Q: What surface does the binder cover? The target is a rhodanese-like domain-containing protein from Bacillota, possibly just one domain of it, and the binder is an antibody Fv.

Target sequence: MGQTISQTDFEALMTIKKINIIDVREEHEYHLGHIPNVLNIPLSRLSTSLDQFKQDETYYLVCQSGGRSQMACMMLAQLGINAINVQGGMMEWRGPIE

Starting Fv: VH: QVQLVESGPEMRKPGESLKISCKTSGYSLTSFAMAWVRQLPGKGLQWMGIILARISEIRYHPSVQGHVTMSTDSSLTTAYLQWSSLKASDTGIYYCARGFDSSSPEDALESWGQGTLVTVSS VL: DIQLTQSPDSLAVSLGERATINCKSSQSLLGISTGLDNLAWYQHKSGQPPKLLFFWAKFRYSGVSDRFSGSGSGTDFTLTIDNLQAEDVALYYCQHLSDETSNFGQGTKLEIK

Predicted structure:
């Protein structure tokens, strides 16, 4: 099972510490509005961007509704990278947008 | 957690019309691509086409183009597959299946309906 | 149009042994920009809908047993089932995933020897 986190727990965690958040939506979606200060690594380029991940760190993945980030989390986990899917993605995000 | 519930089995004669359905639970059809896949007697799985509701696009396999129509309801919770004139060769099991959460036709089919048996005979 | 040919059409394997199913594509399924192969594997047991096993050729879907593995790239792909169990008796299909059509292989029937 890929690990997941609810929106409520995700927002709470962000207030407690700095966490690594990756937006895996395509660039045009990211530019229409995204979580501030979050790196965009589109799913279509994720397998060629693996050098941006460290195996001893945890990454929280966001997409539009949670499905693309689920695929990404399953792939990254099988490559030894700790990744957690943010349930509901940007559709459920209630925080700031930039 | 998304379930796809298909309409029940159907019996028809050649030349009759039919509309079968696939109802989503908990999510809009704009959240994922929806494919129709059939299995004819003695055959393997055959991809029939895909509904990309998020971008208002429907694509058909050439072998069923013009023979079937795919559509959705206005609330975007139900996908349909319909024939205006059934053939005996349409007898088979019809599955709806969805991608992860993309409107892309290139997604693997994560969740499947239970299948609708369609029997077309004289 | 991309065609998938599975081999063998059927096989019988003893419990606890390894089953190997091959899928060959008429064209490369490797996405040049993505580096990912657009191929999925499915298990189809009698009386049940198909079940996703692998996406992008080698990445296991959630809940699929570690006894299963997917491998290969480009035009040649393999599904391997180690320590075969009675519950693994099924039809197995590969599927290419594309912008136009997403056809299945003809299927491989796996039985207990």
């Amino acid at each position: 099972m890929g690990q997941t986190i609810s929106q409520t727990d995700f927002e709470a965690l962000m207030t407690i510490k700095k966490i690594n958040i990756i937006d895996v939506r395509e660039e045009h979606e990211y530019h229409l509005g995204h979580i501030p200060n979050v790196l965009n690594i589109p799913l279509s380029r994720l397998s060629t961007s693996l050098d941006q991940f460290k195996q001893d760190e945890t990454y929280y993945l966001v997409c539009q509704s949670g499905g693309r980030s689920q695929m990404a989390c399953m792939m990254l986990a099988q490559l030894g990278i700790n990744a957690i899917n943010v349930q509901g993605g940007m559709m459920e995000w209630r925080g700031p947008i930039e | 957690q998304v379930q796809l519930v298909e309409s029940g089995p159907e019996m028809r004669k050649p030349g009759e019309s039919l509309k079968i359905s696939c109802k989503t639970s908990g999510y809009s059809l704009t959240s994922f691509a929806m494919a129709w896949v059939r299995q004819l007697p003695g055959k393997g799985l055959q991809w029939m086409g895909i509904i990309l509701a998020r971008i208002s696009e429907i694509r058909y396999h050439p072998s069923v183009q013009g023979h079937v129509t795919m559509s959705t309801d206005s609330s975007l919770t139900t996908a349909y597959l319909q024939w205006s004139s059934l053939k005996a060769s349409d007898t088979g099991i019809y599955y709806c299946a969805r991608g992860f959460d993309s409107s892309s036709p290139e997604d693997a089919l994560e969740s499947w309906g239970q299948g609708t048996l369609v029997t077309v005979s004289s | 149009d991309i065609q998938l040919t599975q081999s063998p059409d059927s096989l019988a394997v003893s419990l606890g042994e390894r089953a190997t199913i091959n899928c060959k594509s008429s064209q490369s399924l490797l996405g040049i920009s993505t580096g990912l192969d657009n191929l999925a594997w499915y298990q189809h047991k009698s009386g049940q809908p198909p079940k996703l096993l692998f996406f992008w050729a080698k990445f296991r879907y959630s809940g699929v047993s570690d006894r299963f593995s997917g491998s290969g790239s480009g035009t040649d792909f393999t599904l391997t089932i180690d320590n075969l169990q009675a519950e693994d008796v099924a039809l197995y299909y590969c599927q290419h995933l594309s912008d136009e059509t997403s056809n299945f292989g003809q299927g491989t029937k796996l039985e207990i020897k």

A: It covers a methionine-rich helical face and the loops beside it. Nothing described here has been made or assayed, and both the structures and the effects on binding are predictions. Binder residues are marked heavy or light, and numbering is sequential along each chain.

Target Met71, Met74 and Met75 meet an aromatic cluster of heavy Phe100 and light Phe55, Trp56, Phe59 and Tyr61. Heavy Asp101 forms a salt bridge with target Arg68, which also has the like charge of heavy Arg54 nearby. Light CDR-L1 rests against target Ser44 and Ser47.

Q: Each step mutates the parent, meaning the best design so far. What does light p.Phe55Met/p.Phe59His do?

A: It is predicted to destabilize the complex severely. In the parent, framework residue light Phe55 lies against target Met71 and Met74, while light Phe59 in CDR-L2 covers target Met75, Gln78 and Leu79. The variant cannot be placed reliably, so its contacts are unknown. A flexible methionine and a more polar histidine may cover this greasy surface less well than phenyl rings, though their effects cannot be separated. The parent stays.

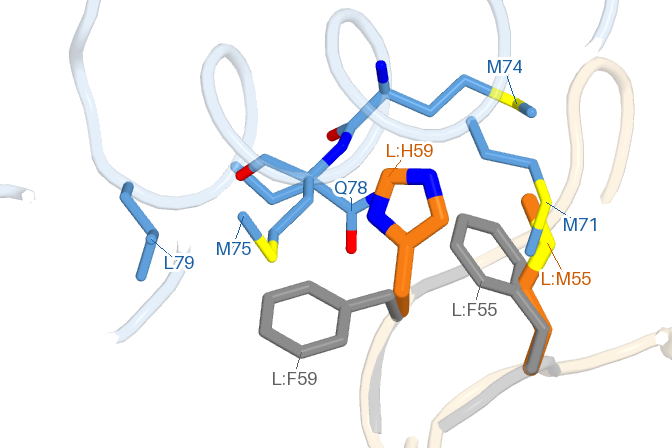
Light p.Phe55Met/p.Phe59His is overlaid on the parent's pose by target Met71, Met74, Met75, Gln78 and Leu79, with old side chains gray, new ones orange and target residues blue. The close-ups each come from a single predicted structure, whose polar contacts are dashed; the discussion ignores those that don't recur across predictions.

Q: What about heavy p.Phe100Tyr / light p.Phe59Leu/p.Arg60Gly?

A: Predicted binding is greatly reduced, and the mutations are dropped. Heavy Phe100 in CDR-H3 ordinarily nestles among target Gly67, Gln70, Met71 and Met74, and the backbone of light Arg60 hydrogen-bonds to target Gln78. No dependable arrangement emerges for the variant. The tyrosine hydroxyl might be hard to bury, leucine offers less surface than light Phe59, and glycine could loosen CDR-L2.

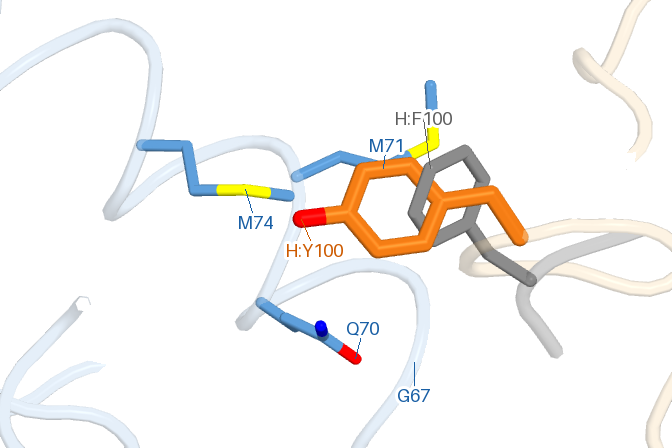
Heavy p.Phe100Tyr is laid onto the parent's pose beside target Gly67, Gln70, Met71 and Met74.

Q: How does heavy p.Ser31Lys / light p.Thr101Ser fare?

A: This step is predicted to be advantageous, and it becomes the parent. Heavy Ser31 in CDR-H1 only grazes target Ser65 and Met91, whereas the longer, positive lysine reaches target Glu92 and forms a salt bridge. Neither threonine nor serine at light position 101 touches the target steadily, so the new charge pair is the likelier explanation, although neither mutation is examined alone.

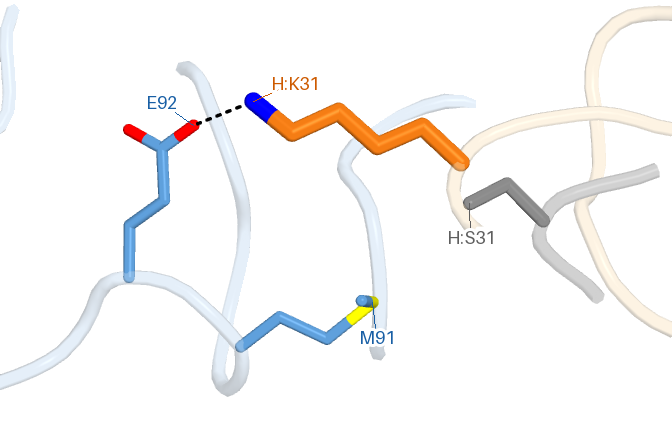
Heavy p.Ser31Lys is shown with target Met91 and Glu92.

Q: And heavy p.Ser102Ile / light p.Thr34Ser?

A: That gives a predicted loss, so the parent stands. Heavy Ser102 in CDR-H3 brushes target Ser65, but isoleucine finds no lasting partner. In CDR-L1, light Ser34 keeps the threonine's contact with target Ser44 and its backbone hydrogen bond to target Ser47, and adds a backbone-to-backbone bond with that Ser44. Elsewhere, the bridge from heavy Lys31 to target Glu92 disappears, which may outweigh the added bond.

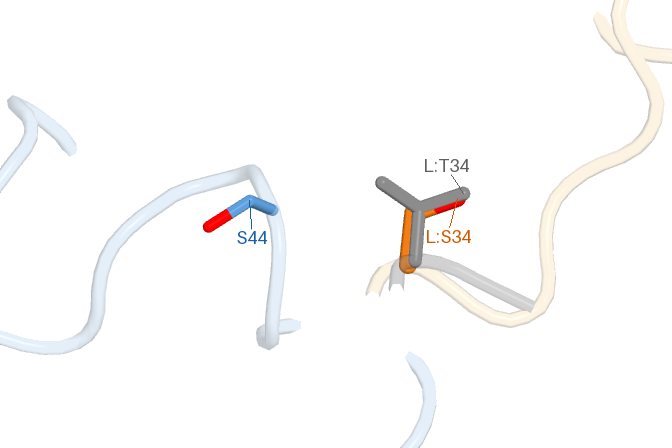
Light p.Thr34Ser appears next to target Ser44.

Q: What follows from heavy p.Asp107Gly / light p.Phe55Ala?

A: The pair is predicted to be highly damaging and is not kept. Heavy Asp107 in CDR-H3 has only marginal contact with target Met71, while light Phe55 covers both target Met71 and Met74. The variant's position on the target is uncertain. Alanine probably leaves a gap where the ring sits, and glycine may also make the heavy loop more mobile.

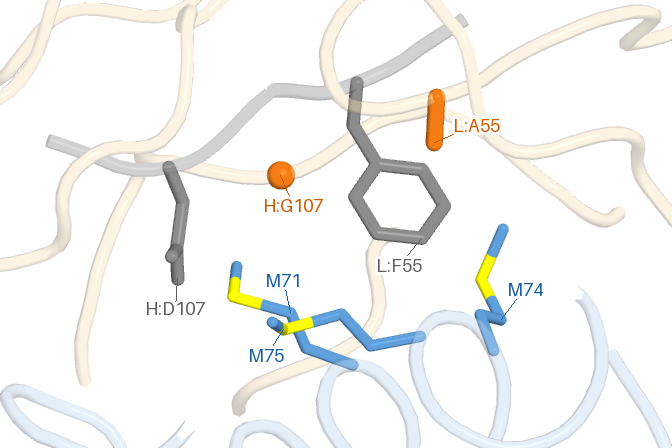
Heavy p.Asp107Gly / light p.Phe55Ala is drawn with target Met71, Met74 and Met75.

Q: What is the prediction for heavy p.Arg54Gln/p.Phe100Leu?

A: It is predicted to diminish binding sharply, leaving the parent in place. Heavy Arg54 in CDR-H2 hardly reaches target Met91, so it seems to have little contact to lose. Heavy Phe100 is central, and leucine, though hydrophobic, may not fill the space of its flat ring against the target helix. That remains an inference, since the variant has no trustworthy bound model.

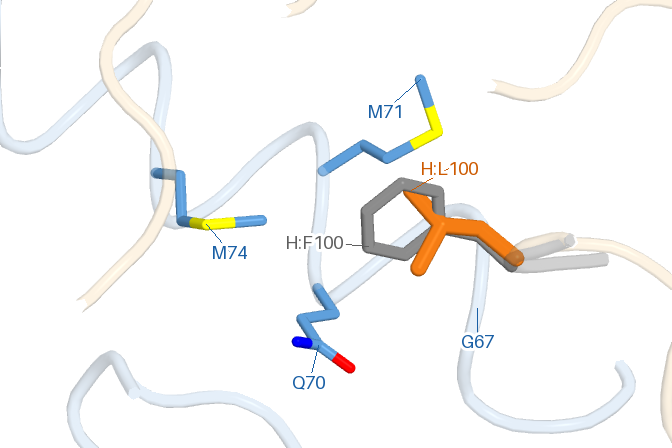
Heavy p.Phe100Leu is seen with target Gly67, Gln70, Met71 and Met74.

Q: How about heavy p.Ala108Pro / light p.Thr34Ser?

A: Predicted binding is reduced, and the parent is retained. Heavy Ala108 in CDR-H3 makes no steady contact, while proline there leans on target Met71. Light Ser34 holds the backbone hydrogen bond to target Ser47 but loses the threonine's packing against target Ser44. That loss may cost more than the proline contributes.

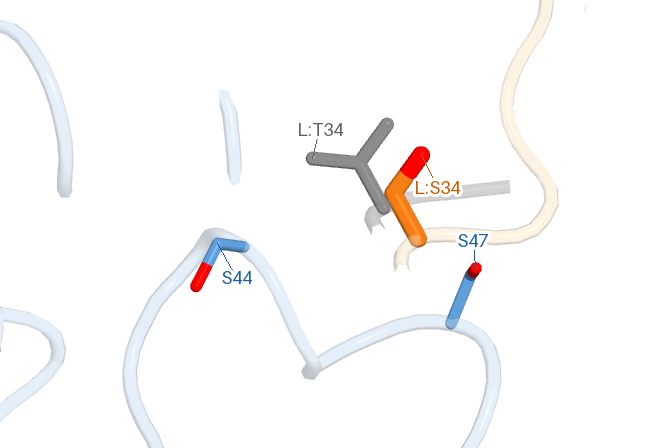
Light p.Thr34Ser is shown beside target Ser44 and Ser47.

Q: What happens with heavy p.Lys31Phe / light p.Ser33Phe/p.Phe55Asn?

A: The result is a large predicted loss, so none is carried forward. Phenylalanine cannot replace the salt bridge from heavy Lys31 to target Glu92. Light Ser33, which just grazes target Ser44, becomes much bulkier, and polar asparagine seems a poor substitute for light Phe55 against target Met71 and Met74. With no reliable placement, any of these could be responsible.

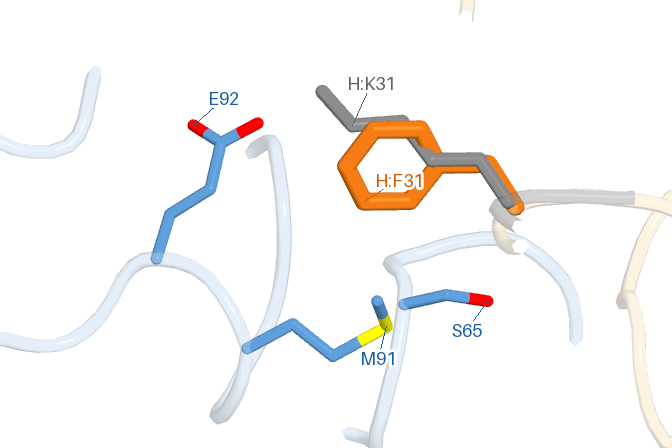
Heavy p.Lys31Phe is superimposed on the parent's pose near target Ser65, Met91 and Glu92.

Q: What does heavy p.Arg54Tyr/p.Ser103Ile/p.Asp107Thr do?

A: It is predicted to boost binding, and all three mutations pass into the new parent. Where arginine only skims target Met91, heavy Tyr54 lies against target Met91 and Gln64 and hydrogen-bonds to the latter. It also removes a positive charge that starts out near target Arg68. In CDR-H3, heavy Ile103 rests on that Arg68, whose long side chain offers nonpolar surface, whereas serine has no steady contact.

Heavy Thr107 gives up the aspartate's faint contact with target Met71. Elsewhere, light Ser62 picks up target Met1, and heavy Phe100 loses touch with target Gly67. The tyrosine and isoleucine plausibly explain the gain, but the credit cannot be divided.

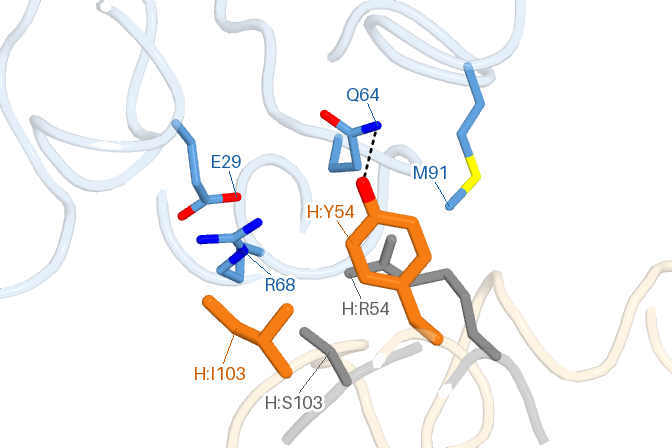
Heavy p.Arg54Tyr/p.Ser103Ile is drawn with target Glu29, Gln64, Arg68 and Met91.

Q: How does heavy p.Asp101Tyr / light p.Leu36Arg/p.Phe55Tyr compare?

A: It is predicted to destabilize the complex greatly and is discarded. Heavy Asp101 in CDR-H3 pairs with target Arg68 through a charge that tyrosine lacks. Light Leu36 in CDR-L1, resting on target Ser47, becomes long and charged, while light Phe55 gains a hydroxyl beside target Met71 and Met74. Each could disturb the fit, but the new contacts are unresolved.

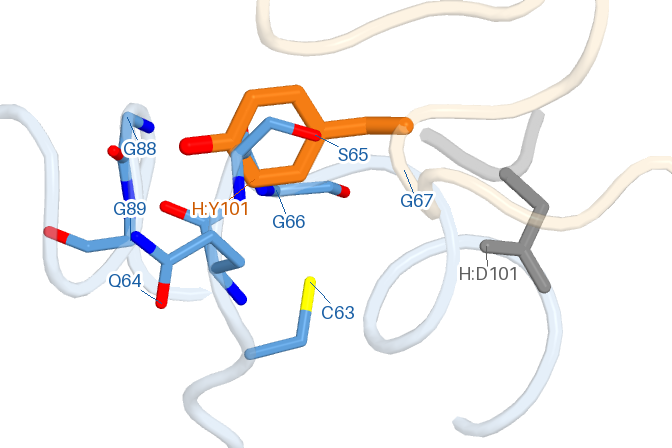
Heavy p.Asp101Tyr is laid onto the parent's pose among target Cys63, Gln64, Ser65, Gly66, Gly67, Gly88 and Gly89.

Q: And heavy p.Asp101Glu / light p.Leu36Ala/p.Ser62Ile?

A: Predicted binding is drastically reduced, so the parent remains. Glutamate keeps the charge of heavy Asp101, but its extra length may misalign the bridge to target Arg68. Alanine offers target Ser47 less surface than light Leu36, and isoleucine lacks the hydroxyl that light Ser62 in CDR-L2 bonds to the backbone of target Met1. No settled model distinguishes these possibilities.

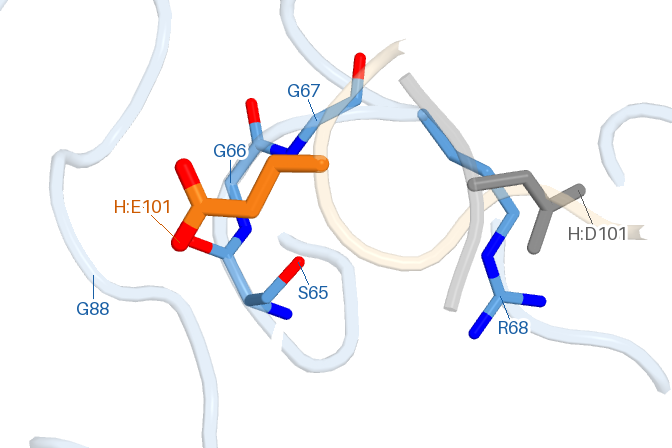
Heavy p.Asp101Glu is overlaid on the parent's pose with target Ser65, Gly66, Gly67, Arg68 and Gly88.

Q: What comes of heavy p.Phe100Leu / light p.Gly35Asn/p.Trp56Tyr?

A: These are predicted to be severely damaging and are dropped. Two aromatic residues shrink together: heavy Phe100, on target Gln70, Met71 and Met74, and light Trp56 in CDR-L2, on target Leu43, Met71 and Met75. Light Gly35 scarcely meets target Ser47, but replacing it could reshape CDR-L1. The bound arrangement is uncertain, though poorer coverage of the methionines is a plausible cause.

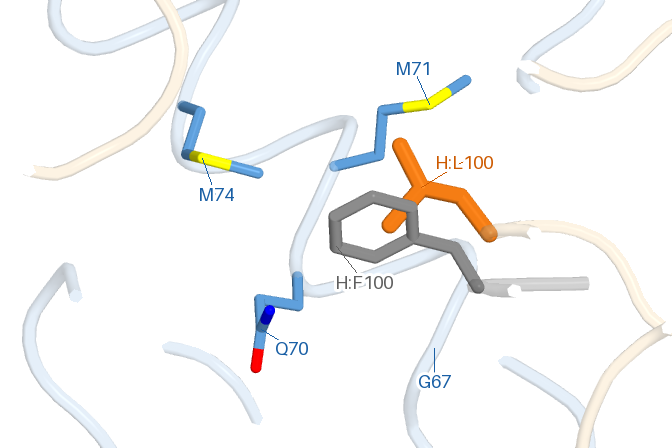
Heavy p.Phe100Leu appears with target Gly67, Gln70, Met71 and Met74.

Q: What about heavy p.Tyr54Asn / light p.Trp56Val/p.Ser62Val?

A: A steep predicted loss leaves the parent in place. Asparagine may be too short to span target Gln64 and Met91 as heavy Tyr54 does. Valine has neither the breadth of light Trp56 over target Leu43, Met71 and Met75 nor the hydroxyl that links light Ser62 to target Met1. This reasoning rests on the parent, because the variant finds no convincing position.

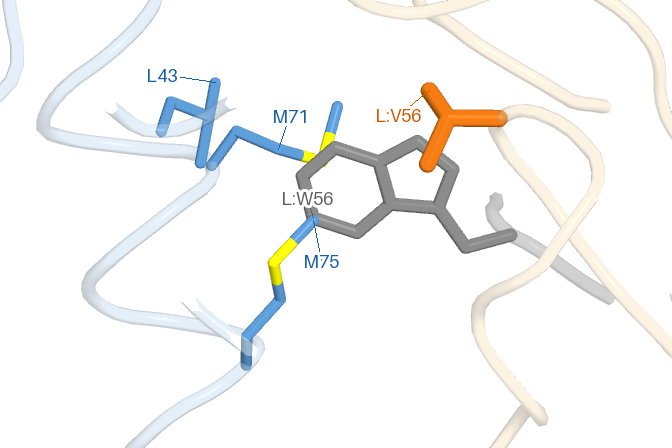
Light p.Trp56Val is shown with target Leu43, Met71 and Met75.

Q: What does heavy p.Ala108Pro / light p.Thr34Ser do in the current parent?

A: Predicted binding is improved, and the variant becomes the parent. Heavy Pro108 again reaches target Met71, where alanine has no steady contact. This time light Ser34 keeps both the packing against target Ser44 and the bond to target Ser47, and adds a backbone-to-backbone bond with that Ser44. Heavy Phe100 regains target Gly67, while light Ser62 lets go of target Met1.

The same pair gives a predicted loss in the earlier parent, so its value depends on the intervening heavy mutations, perhaps because they alter how the loops sit.

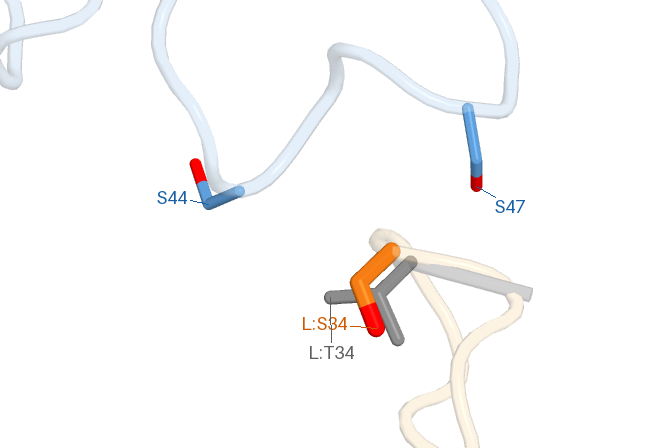
Light p.Thr34Ser is drawn beside target Ser44 and Ser47.

Q: How does heavy p.Thr30Arg/p.Leu109Phe fare?

A: It is predicted to be tolerated, with binding about unchanged, and the parent is kept. Heavy position 30 in CDR-H1 only brushes target Met91 as either threonine or arginine, and heavy position 109 in CDR-H3 has no steady contact before or after. Light Ser62 recovers its contacts with target Met1, to no evident benefit.

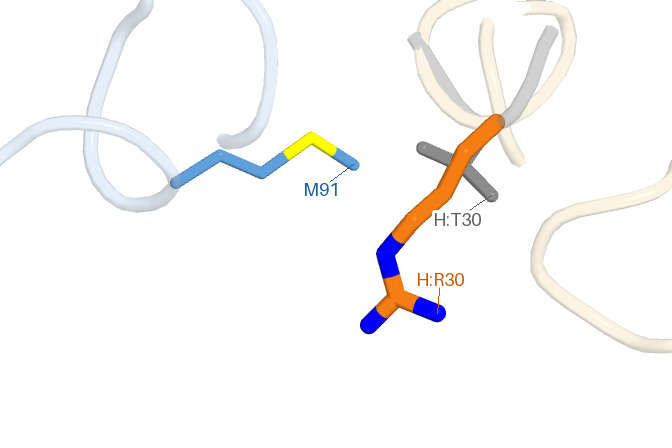
Heavy p.Thr30Arg is seen near target Met91.

Q: And heavy p.Phe100Gly/p.Asp101Thr?

A: This is predicted to diminish binding greatly and is not adopted. Glycine removes the ring lying on target Gly67, Gln70, Met71 and Met74, and threonine removes the charge paired with target Arg68. The variant cannot be positioned with confidence, but CDR-H3 probably loses two neighboring anchors.

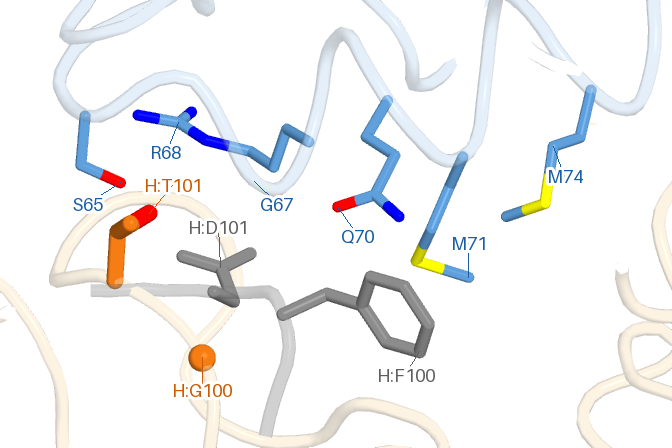
Heavy p.Phe100Gly/p.Asp101Thr is laid onto the parent's pose with target Ser65, Gly67, Arg68, Gln70, Met71 and Met74.

Q: Which design comes out best overall?

A: The one carrying heavy p.Ser31Lys/p.Arg54Tyr/p.Ser103Ile/p.Asp107Thr/p.Ala108Pro and light p.Thr34Ser/p.Thr101Ser. Its predicted binding is greatly improved over the start, and its interface is modelled with confidence.

Final Fv: VH: QVQLVESGPEMRKPGESLKISCKTSGYSLTKFAMAWVRQLPGKGLQWMGIILAYISEIRYHPSVQGHVTMSTDSSLTTAYLQWSSLKASDTGIYYCARGFDSISPETPLESWGQGTLVTVSS VL: DIQLTQSPDSLAVSLGERATINCKSSQSLLGISSGLDNLAWYQHKSGQPPKLLFFWAKFRYSGVSDRFSGSGSGTDFTLTIDNLQAEDVALYYCQHLSDESSNFGQGTKLEIK

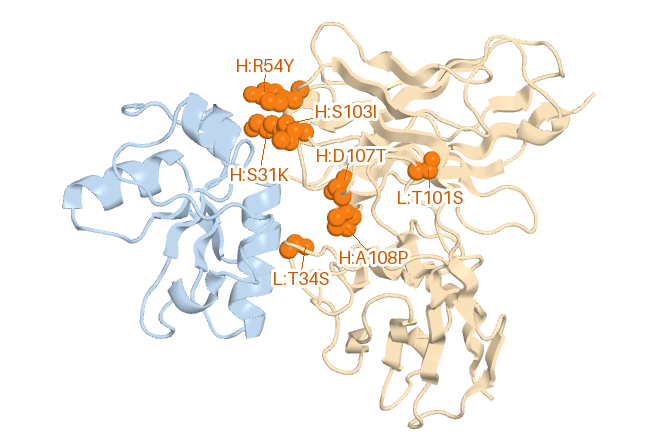
The whole final complex is shown with the target pale blue, the binder pale orange and side chains that differ from the start as orange spheres.

Q: What does this target want from a binder?

A: The predictions favor broad aromatic side chains over target Met71, Met74 and Met75, supplied by heavy Phe100 and light Phe55, Trp56, Phe59 and Tyr61, with the short acid of heavy Asp101 facing target Arg68. Heavy Glu110 and the backbone of light Arg60 add hydrogen bonds to target Gln70 and Gln78, respectively.

Around that core, they favor positive heavy Lys31 for target Glu92, the hydrogen-bonding ring of heavy Tyr54 for target Gln64 and Met91, and nonpolar heavy Ile103 along target Arg68. Heavy Pro108 on target Met71 and the small light Ser34 by target Ser44 help as a pair, but only in the parent with heavy Tyr54, Ile103 and Thr107.

They disfavor shrinking the core rings, making them more polar or replacing heavy Asp101. Even conservative swaps there accompany large predicted losses, although always alongside other mutations. The predicted gains come from keeping the core and adding contacts around its edge.